Q: What surface of the target, an FeS cluster biogenesis domain-containing protein from Paenibacillus, does the binder cover? Here are the sequences.

Target: MQITLDQAAKEMISRQLGDQEGQLRLVYDTEGCGCYGITVLHIVNKPQPHDEKLLNDDFPFWVDPQHAVFYEDQLTLKGEPVTRSFKLSGQSQSYNLNMRLEDQR

Starting 93-residue minibinder: SRRAREELREEVVRYLEEFVKASPERRERLLDEFEEFVDDFLRENGFRSKAEALRLLSADEIAEILNQFAKSPEAKEAARLFPRGLPEIAANN

The two are predicted to dock like this:
Amino acid sequence: MQITLDQAAKEMISRQLGDQEGQLRLVYDTEGCGCYGITVLHIVNKPQPHDEKLLNDDFPFWVDPQHAVFYEDQLTLKGEPVTRSFKLSGQSQSYNLNMRLEDQR
Amino acid sequence: SRRAREELREEVVRYLEEFVKASPERRERLLDEFEEFVDDFLRENGFRSKAEALRLLSADEIAEILNQFAKSPEAKEAARLFPRGLPEIAANN
């Protein structure tokens, strides 16, 4: 499974990282009483012990393998600087058109 | 809604089990049959939309079901394609 970033996404993530080290984590956030979840992007110090790495040339990227079943094998992450959000999509569908980046370091 | 939730879960599992073993042509028919089931299920239980009915199953329950059958690359793709309508609500909000 791999994720390809456009230039806007690379710049937005680099700006949020700043001088501090960090790794990226795709999180399928489930509500405690909700019946569905939403994908968000986290900056973390370390991945969870069971996380699997996504192929990516720009940043260390991770995903929970239990939730990876929701995603296509080839993902694209596009940055939207005006709204400070991201678009996550695959070859045949979109997963989140207004995805948040949350710094959890 | 406890009985309705259990019925929906059981039928998702049943259709998915057949879907991952099926040929591409049979998979298309299974999707049509599952959509007919969902349509009947909506009417029988008074739901107005697929979105409302799908809230009976949580994202973690759907992931658990999918992972029961995602044992190979082909099975993973089939599992992802079959219940895609179930988790699409979050993607299309």

A: The site takes in a strand carrying Y28, a loop through T30, C35 and Y36, a short helix from Q66 to F70, the loop after it, and a strand around Q93. The structures and binding outcomes here all come from prediction, not measurement. Each step is compared with the reference, the best design so far.

Q: What does A79M do in the binder's helix 5?

A: It scores below the starting design. Neither version settles reliably on the target, so contacts cannot explain the difference.

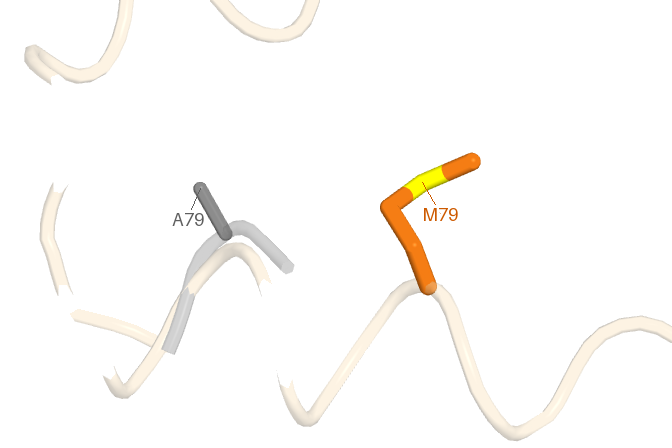
A79M, with the old binder laid onto the new pose and no target residue near enough to draw; close-ups show old side chains in gray, new ones in orange and target residues in blue. Only one of the repeated predictions is pictured each time, with dashes for its possible hydrogen bonds; the text goes by what most predictions agree on, which may be fewer bonds.

Q: What about K76R in helix 5, with N93L in a binder loop?

A: The pair is computed to be unfavorable. One edit keeps a positive charge and the other removes a polar group, but the placement stays too uncertain to interpret either.

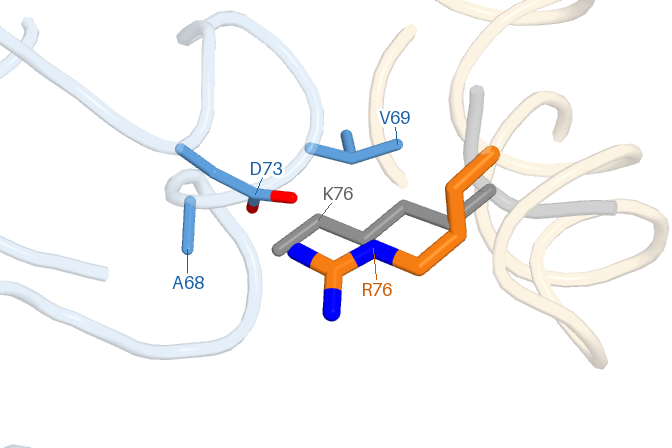
K76R with target residues A68, V69 and D73.

Q: And A59I, in helix 4?

A: It is disfavored by the calculation. With or without the larger side chain, there is no dependable interface to inspect.

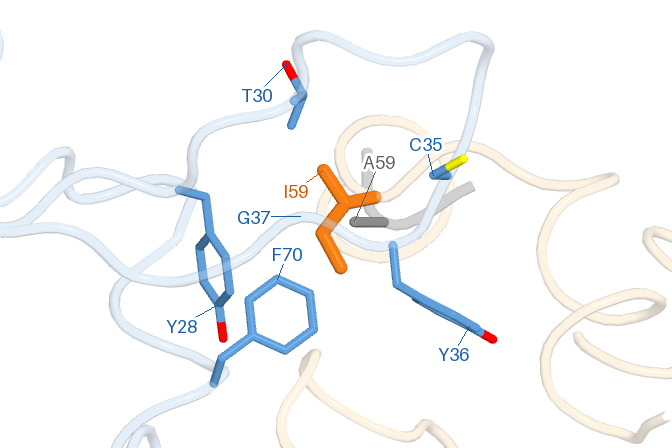
A59I with target residues Y28, T30, Y36 and F70.

Q: How does P83F fare in helix 5?

A: It scores far above the start and becomes the reference. The binder now has a defined position, with its phenylalanine against the target's Y28, Y36 and F70. A large nonpolar ring suits that aromatic cluster and plausibly anchors the binder; removing proline may also steady the helix.

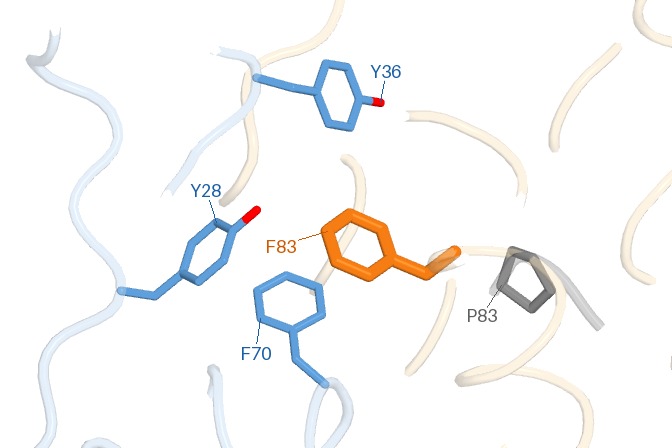
P83F with target residues Y28, Y36 and F70.

Q: What comes of F41L in helix 2 and I62T in helix 4?

A: They are predicted to be severely damaging, and the placement becomes uncertain again. The binder's I62 lies against the target's Y36, which smaller, polar threonine may cover poorly. F41 has no consistent target contact but could support the fold, so either edit may be responsible.

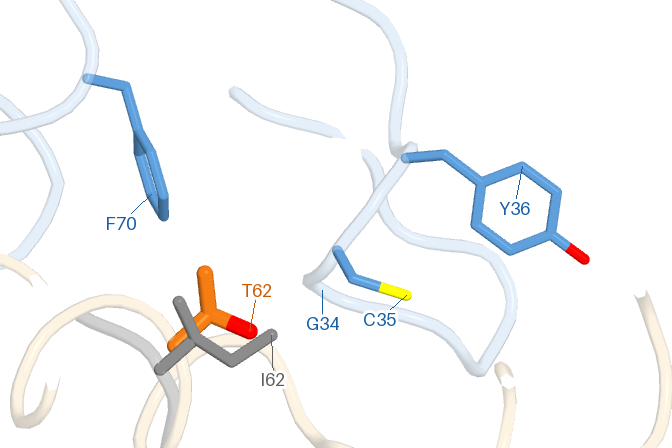
I62T with target residues G34, C35, Y36 and F70.

Q: And D60S with N67H, both in helix 4?

A: The calculation strongly disfavors them. In the reference, D60 hydrogen-bonds to the target's H67, while N67 bonds to the backbone of target Q66 and rests on V69. The variant has no reliable placement. Such bonds depend on reach and direction, which serine and histidine may not reproduce.

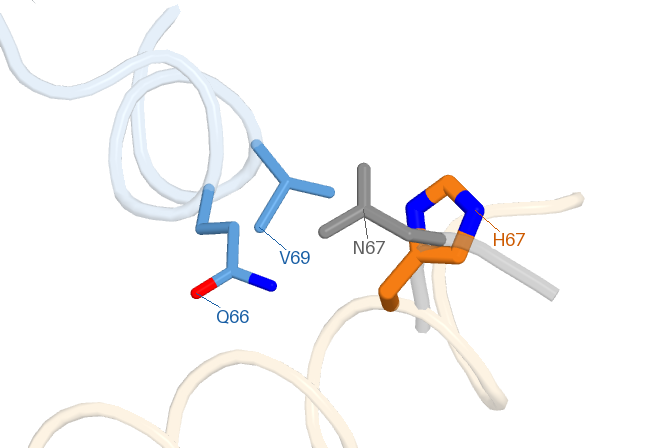
N67H with target residues Q66 and V69.

Q: What does A63I do in the same helix?

A: It scores far below the reference. The binder's alanine sits against the target's F70, and with isoleucine the binder loses its defined position. The likely reason is that the helix approaches too closely here to fit a branched side chain.

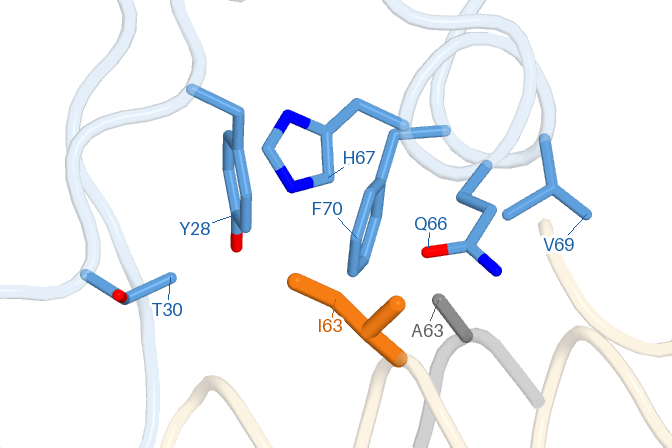
A63I with target residues Q66, H67, V69 and F70.

Q: What if A63I comes with R84S, in helix 5?

A: That is computed to be highly unfavorable too, with no settled placement. Serine gives up the long arginine side chain that lies along the target's Q93. Since A63I is so costly alone, this step says little about position 84.

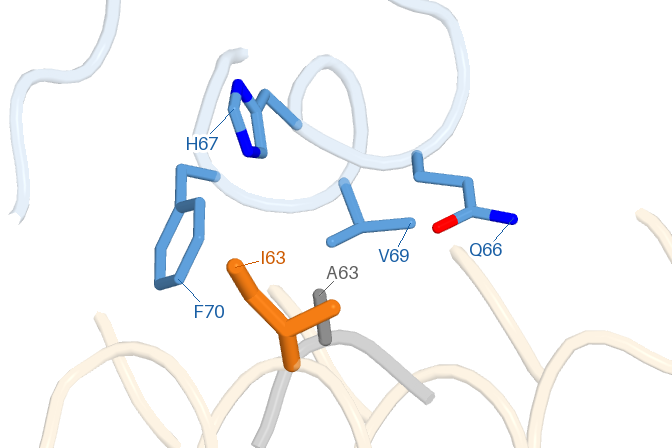
A63I with target residues Q66, H67, V69 and F70.

Q: How about I62W in helix 4 with K76I in helix 5?

A: The pair is predicted to be very damaging, leaving the binder's position unresolved. Tryptophan may crowd the target's Y36, where I62 rests. The binder's K76 touches target V69 and forms a salt bridge with D73, which isoleucine cannot make. Either edit could account for the drop.

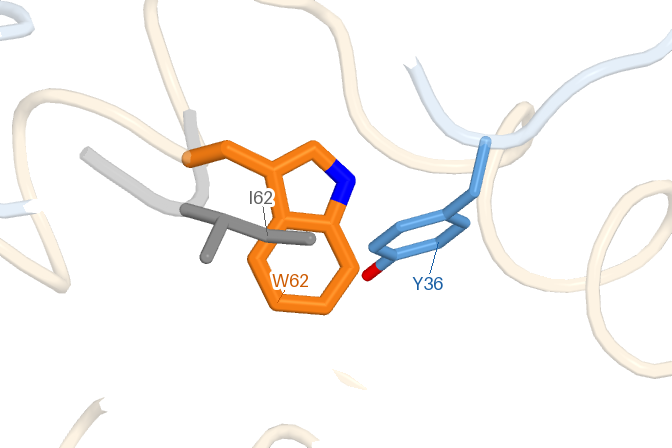
I62W with target residue Y36, the variant laid onto the earlier design's pose.

Q: What happens with A51L in helix 3 and P87Q in helix 5?

A: They are strongly favored by the calculation, and both join the reference. Leucine reaches the target's G34, C35 and Y36, where alanine makes no lasting contact. Glutamine keeps proline's contact with Y36 and adds a hydrogen bond to target Y28. The binder's L54 also engages Y36, and its R55 bonds to the backbone of C35. A fuller grip on this loop probably helps, though the edits' shares cannot be separated.

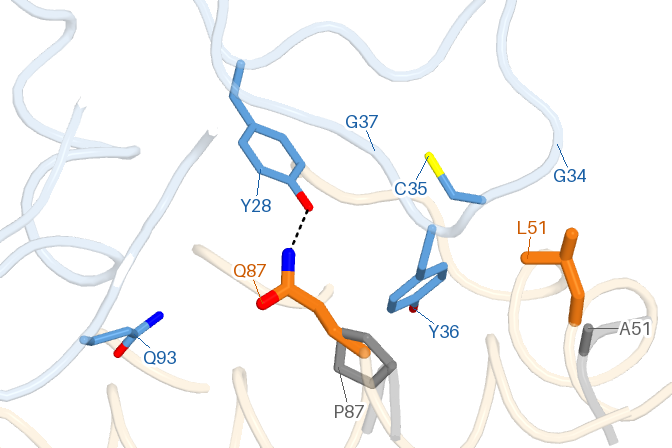
P87Q and A51L with target residues Y28, G34, C35 and Y36.

Q: And D32A in helix 2, with A59I in helix 4?

A: This scores above the reference, and both edits are carried forward. Alanine 59 touches only the target's Y28, whereas isoleucine also reaches T30, Y36 and F70. The binder's R55 gains a bond to the T30 backbone, although L54, L57 and I62 give up some interactions with Y36. Position 32 stays off the interface. A59I scores below the start on its own, so it may pay off only once the binder is anchored, or D32A may contribute.

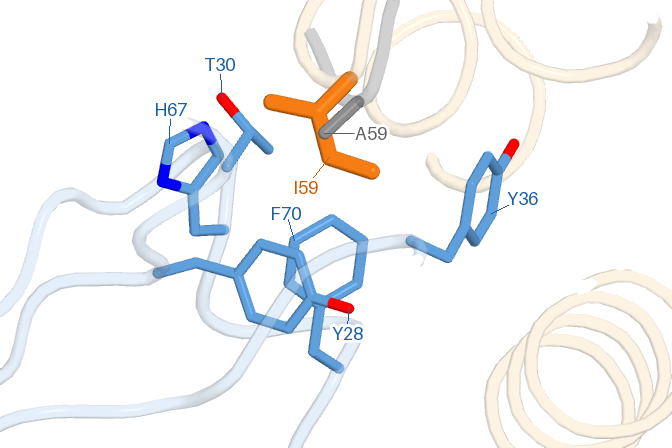
A59I with target residues Y28, T30, Y36 and F70.

Q: What do A63L and E64L do in helix 4?

A: Together they score far below the reference. Leucine 63 keeps the target's F70 but trades Q66 for H67, and position 64 loses its faint contact with Q66. The binder's D60 loses its bonds to Q66 and H67, and I59 leaves F70. This fits the idea that bulk at 63 displaces the helix, though E64L may add to the cost.

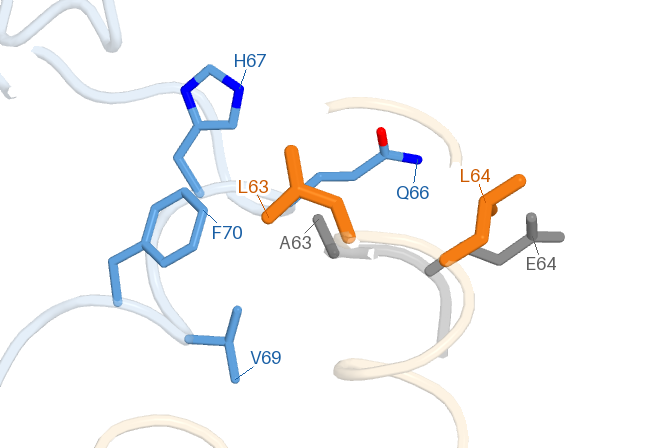
A63L and E64L with target residues Q66, H67, V69 and F70.

Q: And N67V in helix 4 with F83A in helix 5?

A: The combination is computed to be highly unfavorable. Valine still touches the target's V69 but cannot make asparagine's bond to the Q66 backbone. Alanine 83 retains F70 and loses Y28 and Y36, presumably leaving a gap in the aromatic cluster. New contacts between the binder and the target's Y36 loop do not compensate.

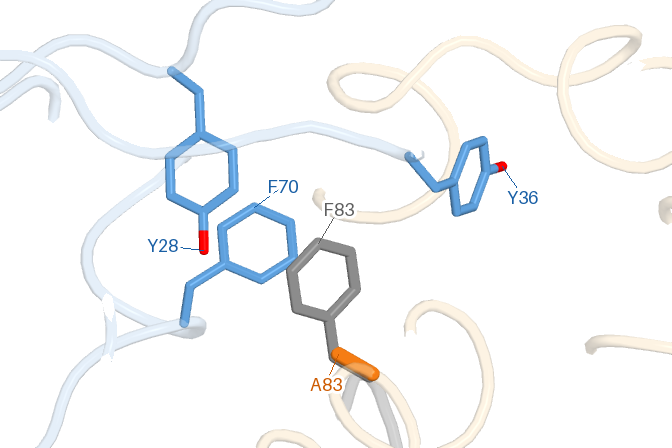
F83A with target residues Y28, Y36 and F70.

Q: What does K76N do in helix 5?

A: On its own it is predicted to be severely damaging. Asparagine only grazes the target's V69, and the salt bridge with D73 disappears. The binder's R55, D60 and A63 lose contacts too. Lysine's length and charge together appear to hold this edge in place.

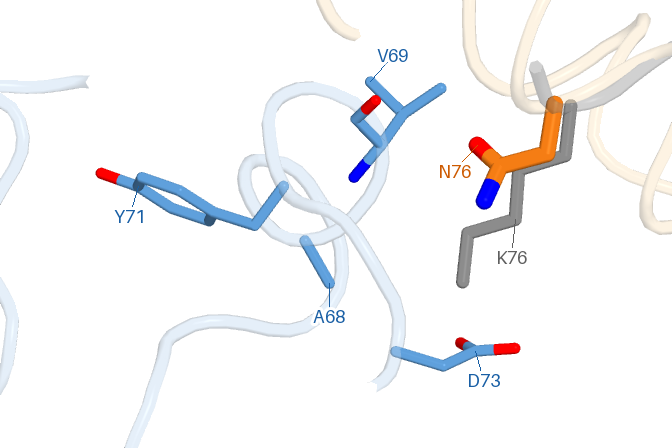
K76N with target residues A68, V69, Y71 and D73.

Q: How does F83M fare, also in helix 5?

A: It is predicted to be tolerated, scoring about level with the reference, which keeps phenylalanine. Methionine touches the same target residues, Y28, Y36 and F70, while neighboring contacts with Y36 shift. Nonpolar bulk seems to matter more here than an aromatic ring.

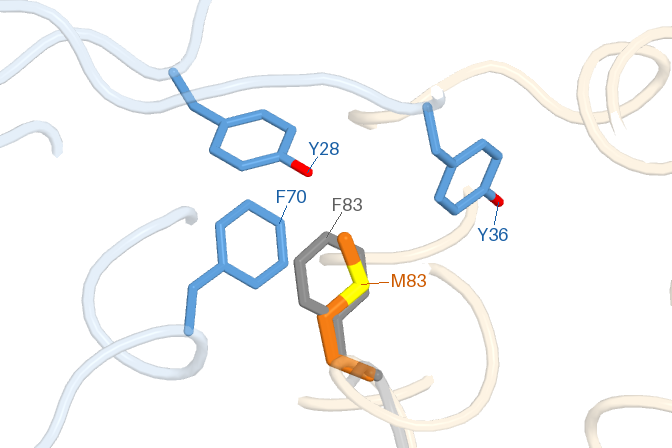
F83M with target residues Y28, Y36 and F70.

Q: What about L51F in helix 3 with I59V in helix 4?

A: The calculation disfavors them. Phenylalanine adds the target's G34 to leucine's contacts, but the shorter valine no longer reaches Y36. The binder's R55 loses its bonds to the T30 and C35 backbone, and D60 its bond to Q66. Either size change could be unsettling the fit along the loop.

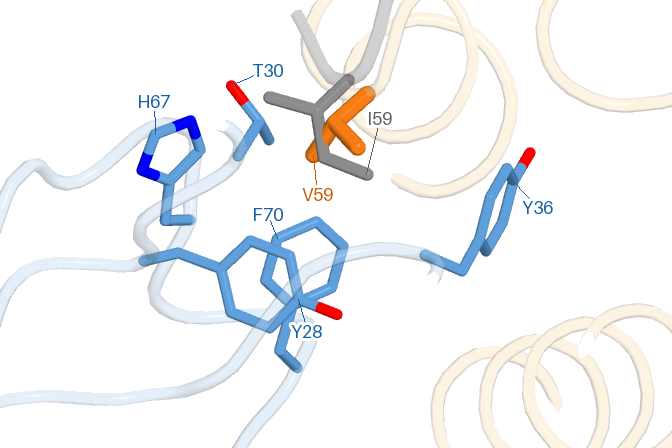
I59V with target residues Y28, T30, Y36 and F70.

Q: And A63Y in helix 4, with L86W in helix 5?

A: They score far below the reference. Tyrosine bonds to the target's H67 and keeps F70, and tryptophan rests on Y36, which leucine only brushes. Yet the binder's D60 loses its bonds to Q66 and H67, and L54 leaves Y36. Crowding at 63 is again a likely cause, although L86W is not tested separately.

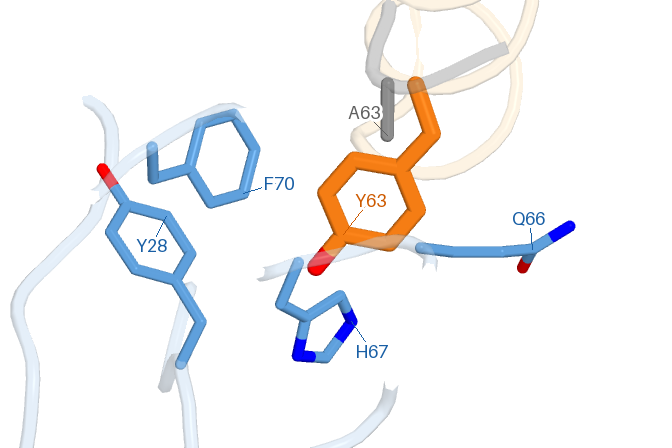
A63Y with target residues Y28, Q66, H67 and F70.

Q: What comes of L51G in helix 3 and A90R in helix 5?

A: The pair is computed to be unfavorable. Glycine loses leucine's contacts with the target's C35 and Y36, while arginine touches Y36 as alanine does. The binder's R55 loses its T30 bond, and I59 leaves Y36. Reduced cover of the loop is a plausible cause, but A90R could share the blame.

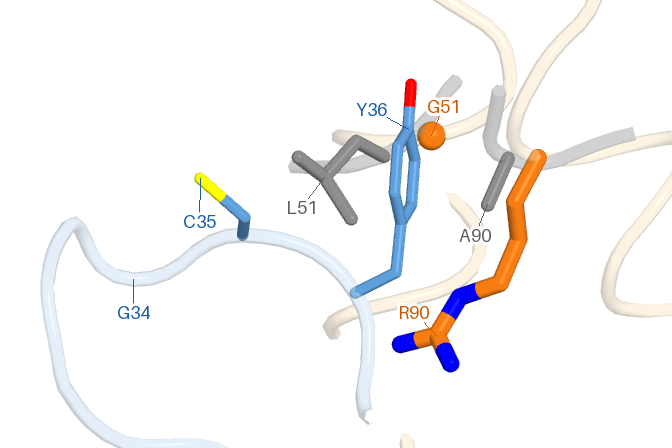
A90R and L51G with target residues G34, C35 and Y36.

Q: Which design is best overall?

A: The one carrying D32A, A51L, A59I, P83F and P87Q. It scores far above the start, with a confidently predicted interface.

Its sequence: SRRAREELREEVVRYLEEFVKASPERRERLLAEFEEFVDDFLRENGFRSKLEALRLLSIDEIAEILNQFAKSPEAKEAARLFFRGLQEIAANN

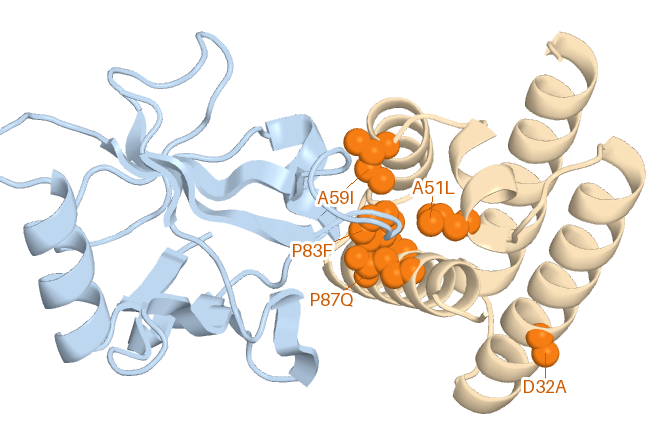
The whole final complex, target in pale blue and binder in pale orange, with side chains that differ from the start as orange spheres.

Q: What does this target want from a binder?

A: The predictions favor nonpolar cover for the target's Y28, Y36 and F70, supplied by phenylalanine or methionine at binder position 83 and, in the best design, isoleucine at 59. The binder's L51, L54 and A90 extend that cover around Y36.

Around this center, they favor polar side chains with matching partners: binder K76 with target D73, D60 with H67, N67 with the Q66 backbone, R55 with the T30 and C35 backbone, Q87 with Y28, and R80 and R84 near Q93. The evidence is most direct for K76, since the others are changed only in pairs or not at all.

They also favor keeping binder position 63 small, as every larger residue tried there comes with a steep drop. The things to avoid are bulk at 63, a short or uncharged residue at 76, and probably a small one at 83 or 51. New contacts are not expected to help if they displace the hydrogen bonds around them.